The target is a bacterial protein of the OmpA family, possibly a single domain of it. Its binding site combined helical residues (Pro61, Thr62, Lys65, Thr66, Ser139, Arg142 and Ala143) with loop residues (Gly49, Tyr51, Leu54, Lys60, Asp89, Thr91, Gly92 and Arg146).

Target sequence: MRDSDGDKILDPDDKCVDKPENRNGFEDTDGCPDELPAAVTRFTGVIKGIYFDLGKATIKPTSKKTMDGTVKVLKDFPDLRVEIVGHTDNTGSREVNVDLSRRRAESVRDYLVGAGISPERLQTRGAGPDEPIADNTTSKGRAINRRIEYKLLTE

Starting minibinder: SLLEQHTGAINDLVDLLPELTHVIEEGLSRKLKIDVIKEIIEVIKKIIRLKKEMKAAGYHHHQ

The two are predicted to dock like this:
Amino acid sequence: MRDSDGDKILDPDDKCVDKPENRNGFEDTDGCPDELPAAVTRFTGVIKGIYFDLGKATIKPTSKKTMDGTVKVLKDFPDLRVEIVGHTDNTGSREVNVDLSRRRAESVRDYLVGAGISPERLQTRGAGPDEPIADNTTSKGRAINRRIEYKLLTE
Amino acid sequence: SLLEQHTGAINDLVDLLPELTHVIEEGLSRKLKIDVIKEIIEVIKKIIRLKKEMKAAGYHHHQ
């Protein structure tokens, strides 16, 4: 039998699959990625408060507070590396949406670089409509899908 | 298409309203508030125009 010691290593919360690197810089031995500092946890995922000119990639001045908050987190935690992902709803051409979402992610990156964040810490991706998190058949769902996400890079 | 343009304008309006709320709640400048209000007005005008164009083109989609 293979119940090595029944030590319950098969505890579900021990399934941290950060195996390649396990280098999130905070908790690495028995920790899981969900044990990151609260400021970092709130920083990742869907970011509210970034606004663009309609149909364009230009960041509106109404976004300044949100962008300054991003800069502060990245300066407070200098080892963080982040992927910035742009998303759209499914309205219109996929090719246009992938390009728009990529350019929007690049605008966010350019803002952060201009504020002193090293470009080596930042990657960008345009997911277009391909990664929905809400129902594209409703106006509310489409608004939720039109978003920017920050994803931590663990390498 | 006219229907796609109308849907896009509705999407734009849905995005502008929370932005206006954000500008008000965060106490951002009066200029920024007026700019967002102007954008909302222009999008509403666009929605109205598109509905008229759709009716003239034989679109009888209520909605």

All structures and binding outcomes here were computed, not measured. Every mutation was in the binder, and each variant was made from the running best, initially the starting design.

The p.Asn11His + p.Pro18Phe + p.Glu26Ala variant was predicted to associate far less readily than the running best. Asn11, on the first helix, had hydrogen-bonded to the target's Asp89, Thr91, Arg142 and Arg146. Pro18 had only grazed target Tyr51, while Glu26 had formed a salt bridge with target Lys65. No reliable complex emerged, and the loss could not be assigned to any one mutation.

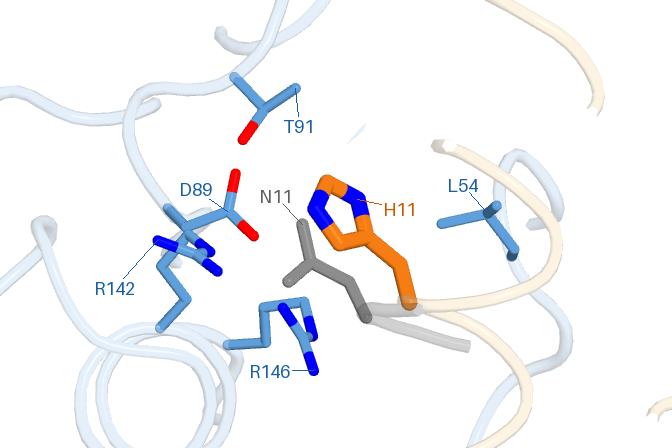
Close-up of p.Asn11His with target Leu54, Asp89, Thr91, Arg142 and Arg146; in the close-ups the old side chain is gray, the new one orange and the target's residues blue. Here and below, any dashes link polar atoms that lie close in one sampled model; the discussion ignores those that don't recur across predictions.

The binder bearing p.Glu19Thr was predicted to underperform the running best badly. Glu19, midway along the first helix, had lain against target Tyr51, paired with the charge of Lys60 and hydrogen-bonded to Thr62. Threonine is shorter and neutral, so it probably could not maintain that arrangement, and the binder's placement became uncertain.

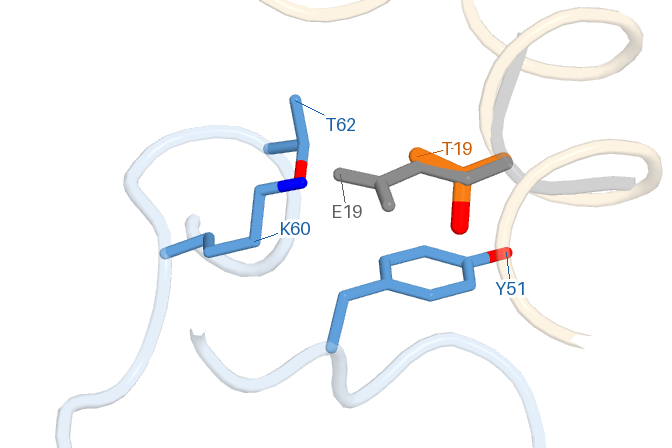
Position 19 in p.Glu19Thr, superposed on the earlier pose, with target Tyr51, Lys60 and Thr62.

Predicted binding by the p.Ile10Met + p.Asp12Glu + p.Leu28Phe variant trailed that of the running best. Met10 gave up a faint touch on target Ser139, Glu12 still rested on Leu54, and Phe28, in the loop between the helices, reached Lys65 as well as Thr62. Binder Glu26 traded its salt bridge with Lys65 for a backbone hydrogen bond, Asn11 lost its bond to Asp89, and Leu16 came away from Leu54. These losses seemed to outweigh the added packing.

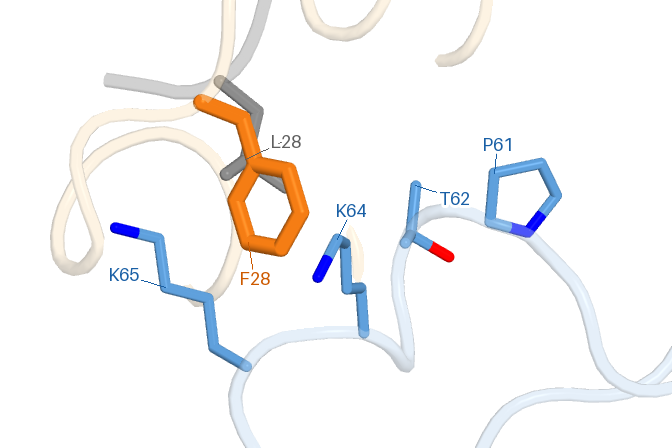
The p.Leu28Phe site beside target Pro61, Thr62, Lys64 and Lys65.

Relative to the running best, p.Glu26Asp gave a poorer predicted binder. Glutamate, near the end of the first helix, had packed against target Lys65 and paired with its charge, whereas aspartate hardly reached it. The charge was unchanged, so the missing methylene was the likely cause.

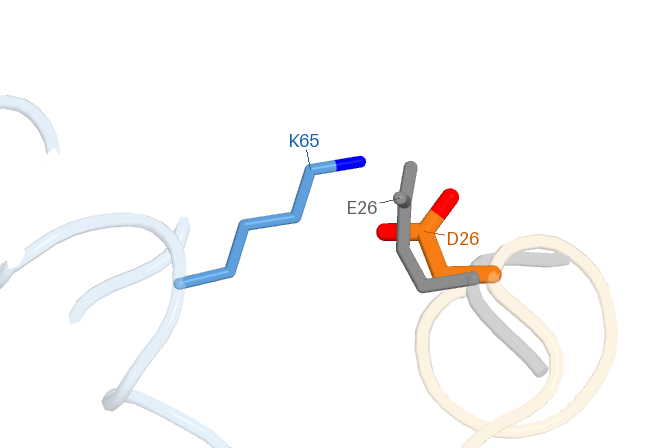
Close-up of p.Glu26Asp and target Lys65.

For p.Asn11Gln + p.Glu26Phe + p.Glu39Ser, the prediction was much worse binding, with no dependable complex. Glutamine kept the amide of Asn11 but moved it farther out, perhaps too far for its partners around target Asp89. The other mutations removed the acids that had paired with target Lys65 and, from Glu39 on the second helix, with Lys60. Any of these could have contributed.

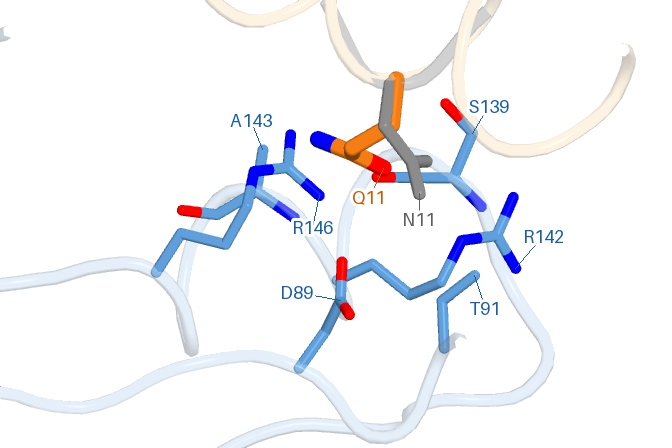
Position 11 with p.Asn11Gln, overlaid on the earlier pose, among target Asp89, Thr91, Arg142 and Arg146.

The p.Asp12Phe variant was expected to associate far less readily than the running best. Asp12, on the first helix, had rested against target Leu54. An aromatic ring might seem a natural partner for leucine, yet no convincing pose was found. Its bulk may have been the difficulty, though the old contact alone did not explain so large an effect.

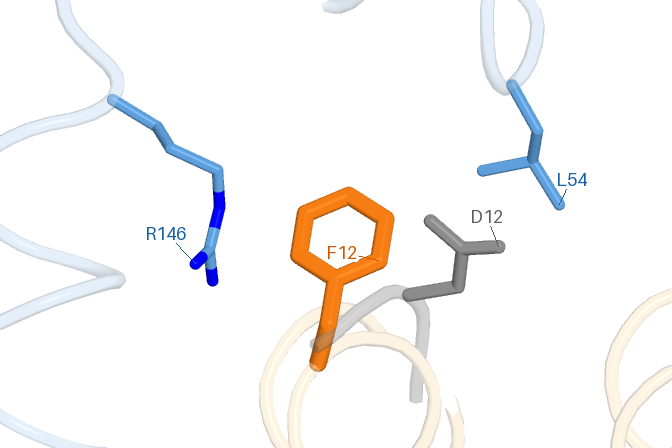
The p.Asp12Phe site, laid onto the earlier pose, near target Leu54 and Arg146.

The binder bearing p.Asn11Lys + p.Val23Leu + p.Leu32Gln fell far short of the running best in the prediction and had no well-defined pose. Lysine brought a positive charge to the position facing target Arg142 and Arg146. Leucine enlarged the first-helix side chain that had sat on target Thr62, and glutamine made polar the second-helix contact with Pro61 and Thr62. Repulsion, crowding and lost hydrophobic packing were all plausible.

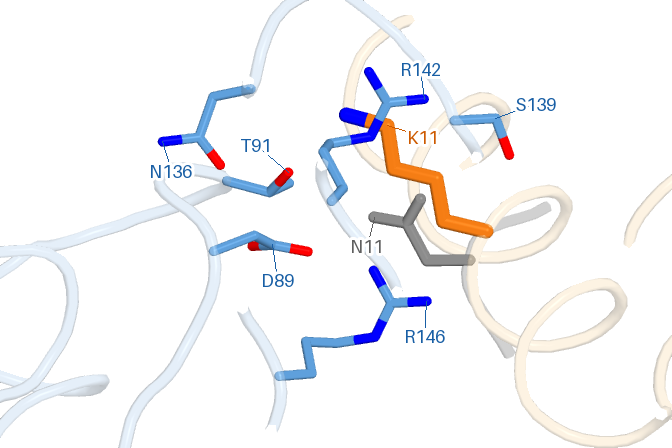
Close-up of p.Asn11Lys, superposed on the earlier pose, with target Asp89, Thr91, Arg142 and Arg146.

Modelled binding by the p.Asn11Ser + p.Pro18Val + p.Glu19Met variant lagged far behind that of the running best. Serine was probably too small to span the partners of Asn11, and methionine offered the length of Glu19 without a charge for target Lys60. Valine replaced a proline that made little contact. With no trustworthy complex, their effects could not be separated.

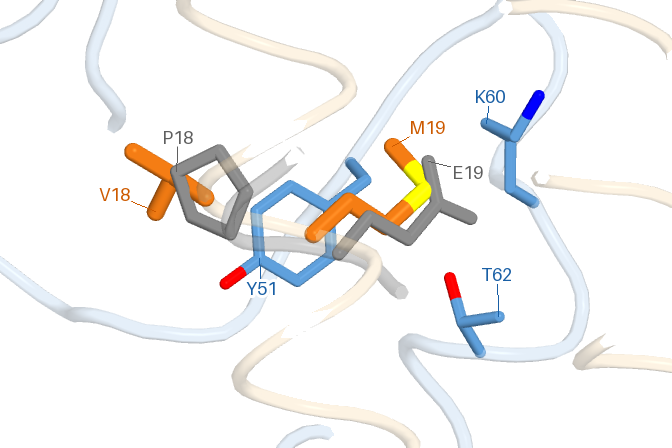
The p.Glu19Met and p.Pro18Val sites with target Tyr51, Lys60 and Thr62.

Compared with the running best, p.Glu39Tyr made a much poorer predicted binder, and one that could not be placed reliably. Glu39 had sat close to the like charge of target Asp53 while forming its salt bridge with Lys60. Tyrosine removed both the repulsion and the attraction, and the result suggested that the attraction counted for more.

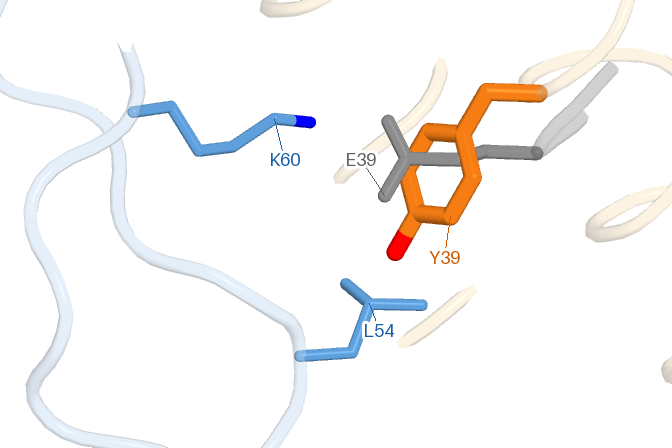
Position 39 in p.Glu39Tyr, overlaid on the earlier pose, beside target Leu54 and Lys60.

In short, p.Glu19Phe likely meant much worse binding, and the model settled on no clear pose. A phenyl ring could in principle pack against target Tyr51, but it could replace neither the salt bridge to Lys60 nor the hydrogen bond to Thr62. As with threonine, the loss of the carboxylate was a reasonable explanation.

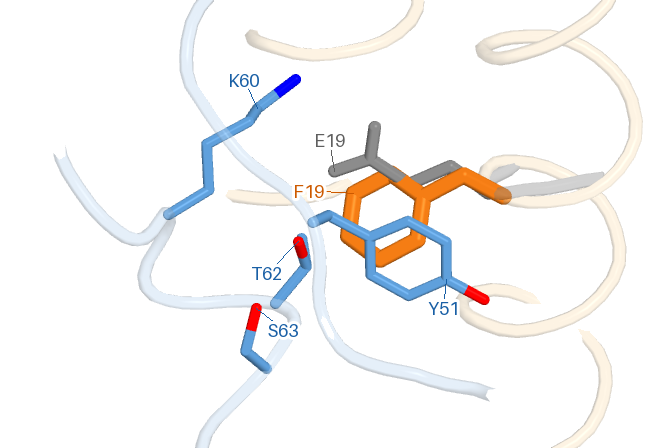
Close-up of p.Glu19Phe, laid onto the earlier pose, with target Tyr51, Lys60, Thr62 and Ser63.

The p.Leu32Phe variant was computed to associate far less readily than the running best. Leu32 had fitted against target Pro61 and Thr62. Phenylalanine preserved the hydrophobic character, yet the complex became uncertain, which suggested that a larger, flat ring did not suit this spot.

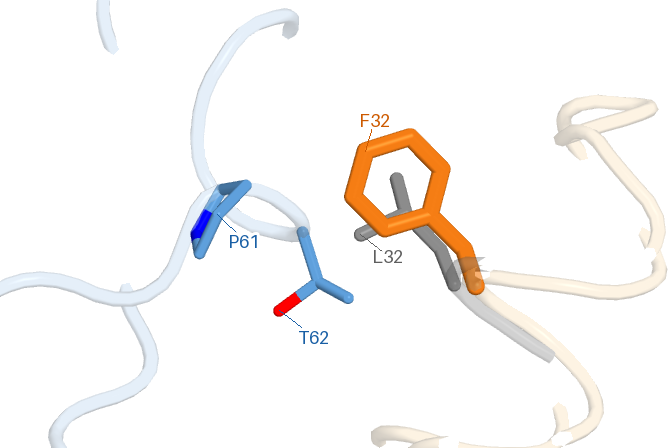
The p.Leu32Phe site, superposed on the earlier pose, against target Pro61 and Thr62.

The binder bearing p.Glu26Gln + p.Leu32Met + p.Glu39Asn was predicted to perform far below the running best, with no secure placement. The amides could still form hydrogen bonds, but not the salt bridges to target Lys65 and Lys60. Methionine also altered the shape presented to Pro61 and Thr62, so charge was not necessarily the whole story.

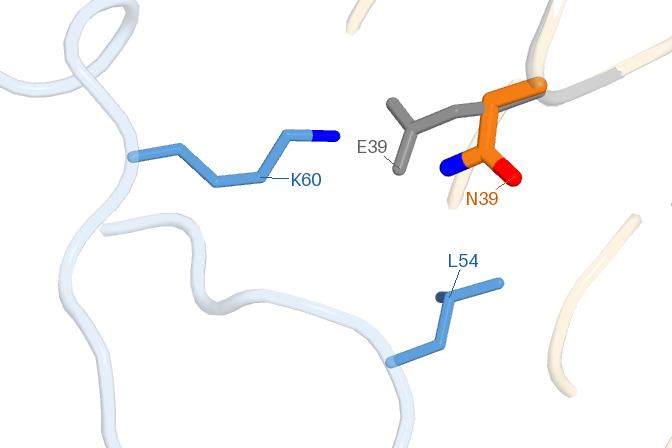
Position 39 with p.Glu39Asn, overlaid on the earlier pose, near target Leu54 and Lys60.

Expected binding by the p.Glu39Arg variant was far weaker than that of the running best, and its pose was unresolved. Arginine might have complemented target Asp53, but it put a positive charge where glutamate had paired with Lys60. Together with the tyrosine result, this pointed to Lys60 as the partner that mattered.

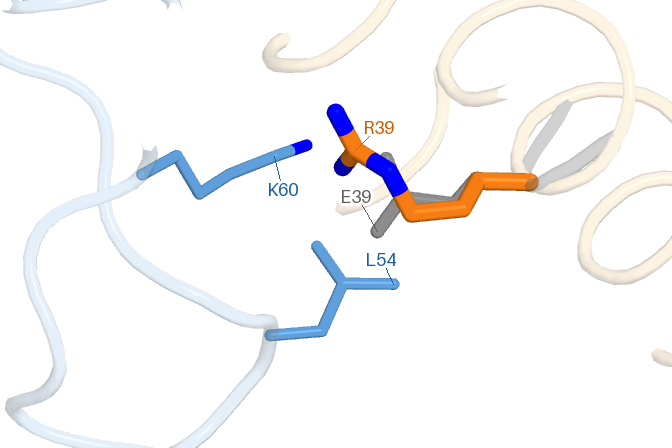
Close-up of p.Glu39Arg, laid onto the earlier pose, with target Leu54 and Lys60.

Against the running best, p.Asn11Gln + p.Val36His + p.Glu39Phe yielded a far poorer predicted binder, without a credible complex. Glutamine again lengthened the amide facing target Asp89, and phenylalanine removed the acid facing Lys60. Histidine added bulk on the second helix, where Val36 had just brushed Thr62. Losing Glu39 might have sufficed, so little could be inferred about the others.

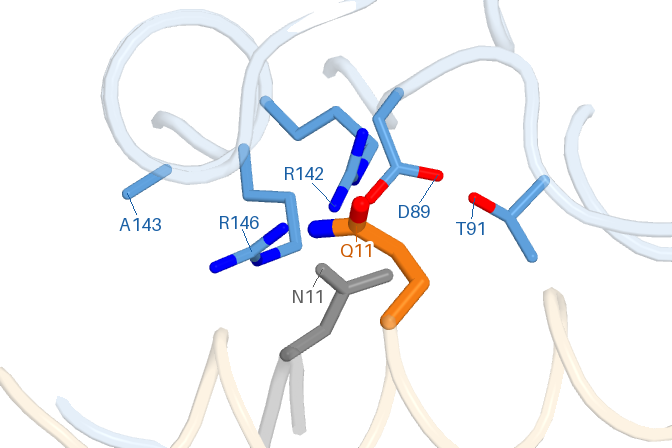
The p.Asn11Gln site, superposed on the earlier pose, with target Asp89, Thr91, Arg142, Ala143 and Arg146.

For p.Val14Ile + p.Glu19Asp + p.Leu28Met, the forecast was much worse binding, and no pose was convincing. Val14 had only skimmed target Ser139, Ala143 and Arg146, while Leu28 had rested on Thr62. Aspartate kept the charge of Glu19 but may have lacked the reach for Lys60 and Thr62, although this variant did not test it alone.

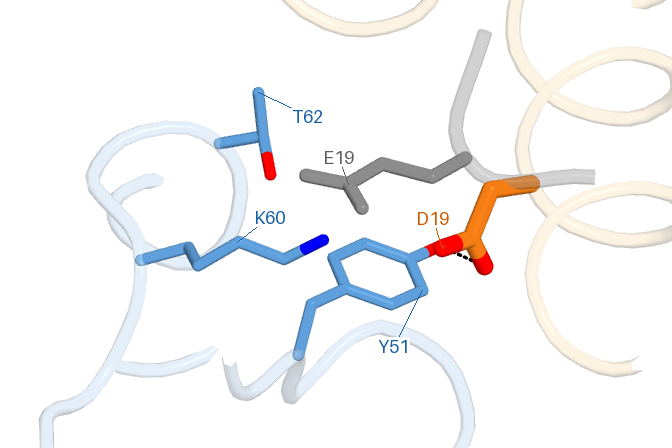
Close-up of p.Glu19Asp with target Tyr51, Lys60 and Thr62.

The p.Thr7Tyr + p.Asp12Thr + p.Glu19Tyr variant was predicted to associate far less readily than the running best, and its position on the target was uncertain. Tyr7 put a large ring where threonine had lightly touched target Thr91 and Arg142, and Thr12 changed the contact with Leu54. Tyr19 lacked the charge for Lys60, a likely liability given the single mutations there.

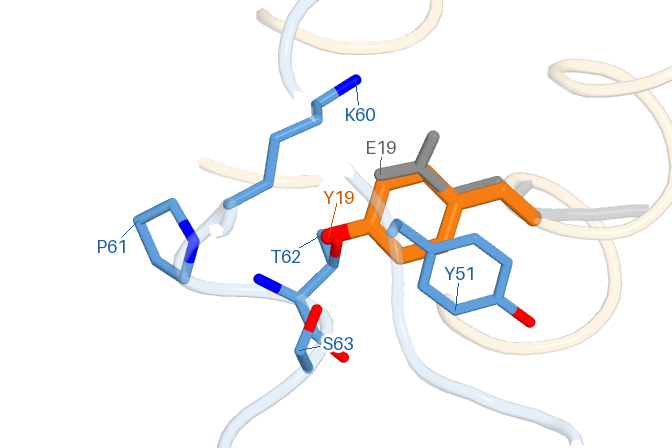
Position 19 in p.Glu19Tyr, overlaid on the earlier pose, among target Tyr51, Lys60, Pro61 and Thr62.

The binder bearing p.Gly8Val + p.His22Phe + p.Arg30Glu was predicted to outperform the running best, and it took over that role. On the first helix, Val8 brushed target Thr91, where glycine had made no lasting contact. His22 had packed on target Tyr51 and hydrogen-bonded to the Thr62 backbone; Phe22 gave up that bond but lay against both Gly49 and Tyr51. Position 30, on the second helix, made no stable contact before or after. Broader nonpolar packing may have helped, but no mutation could be credited individually.

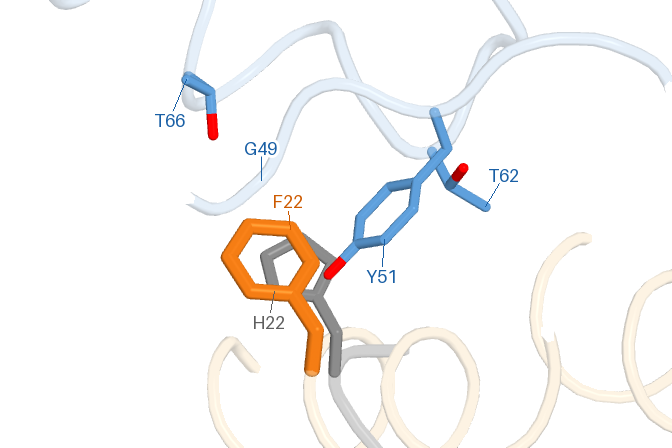
Close-up of p.His22Phe with target Gly49, Tyr51, Thr62 and Thr66.

Modelled binding by the p.Pro18Asp variant surpassed that of the new running best, and this mutation was also carried forward. Proline had grazed target Tyr51, and aspartate added only a faint touch on Ala143, too little to explain the gain. Proline lacks a backbone amide hydrogen, so replacing it may have steadied the helix that carried most of the interface.

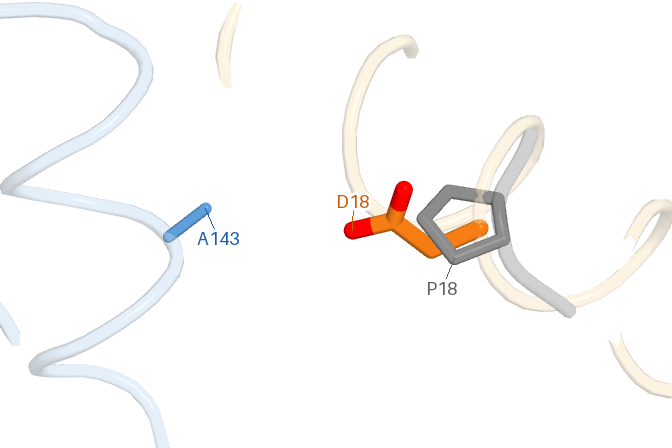
The p.Pro18Asp site beside target Ala143.

Relative to the running best, p.Val8Ile gave an equivalent predicted binder. Isoleucine packed against target Thr91, which valine had only brushed, but the closer contact brought no clear benefit. Val8 was retained.

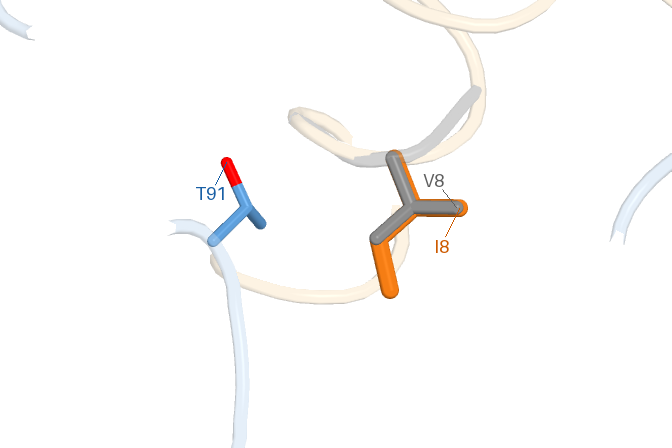
Close-up of p.Val8Ile and target Thr91.

The overall best design carried p.Gly8Val + p.Pro18Asp + p.His22Phe + p.Arg30Glu. It had a confidently modelled interface and was predicted to bind far better than the starting design.

Final sequence: SLLEQHTVAINDLVDLLDELTFVIEEGLSEKLKIDVIKEIIEVIKKIIRLKKEMKAAGYHHHQ

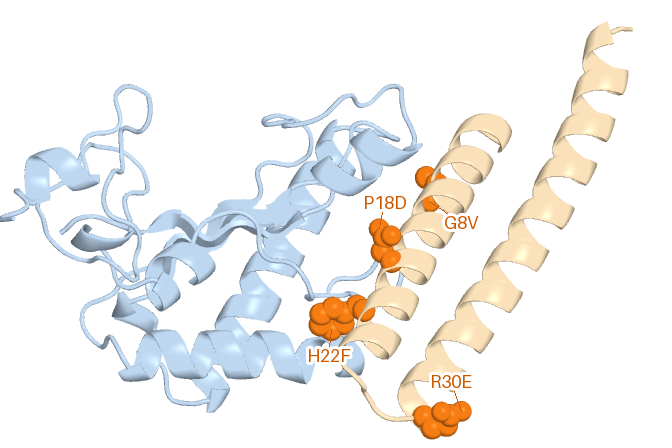
The whole final complex, with the target pale blue, the binder pale orange and the side chains that differ from the start as orange spheres.

Taken together, the predictions favored a binder whose acids met the target's basic residues: Glu19 and Glu39 at Lys60, Glu26 at Lys65, and Asp15, which was never varied, at Arg146. They also favored keeping Asn11 as a compact hydrogen-bonding partner for target Asp89, Thr91, Arg142 and Arg146, although it was only ever changed alongside other residues. The best design packed Phe22 against target Gly49 and Tyr51, Val23, Leu28 and Leu32 around Thr62, Asp12 and Leu16 against Leu54, and Thr7 against Thr91. Aspartate was preferred to proline at binder position 18, and valine or isoleucine served equally at 8. The changes to avoid, on these predictions, were removing the carboxylate at 19 or 39, shortening Glu26, and putting phenylalanine at 12 or 32.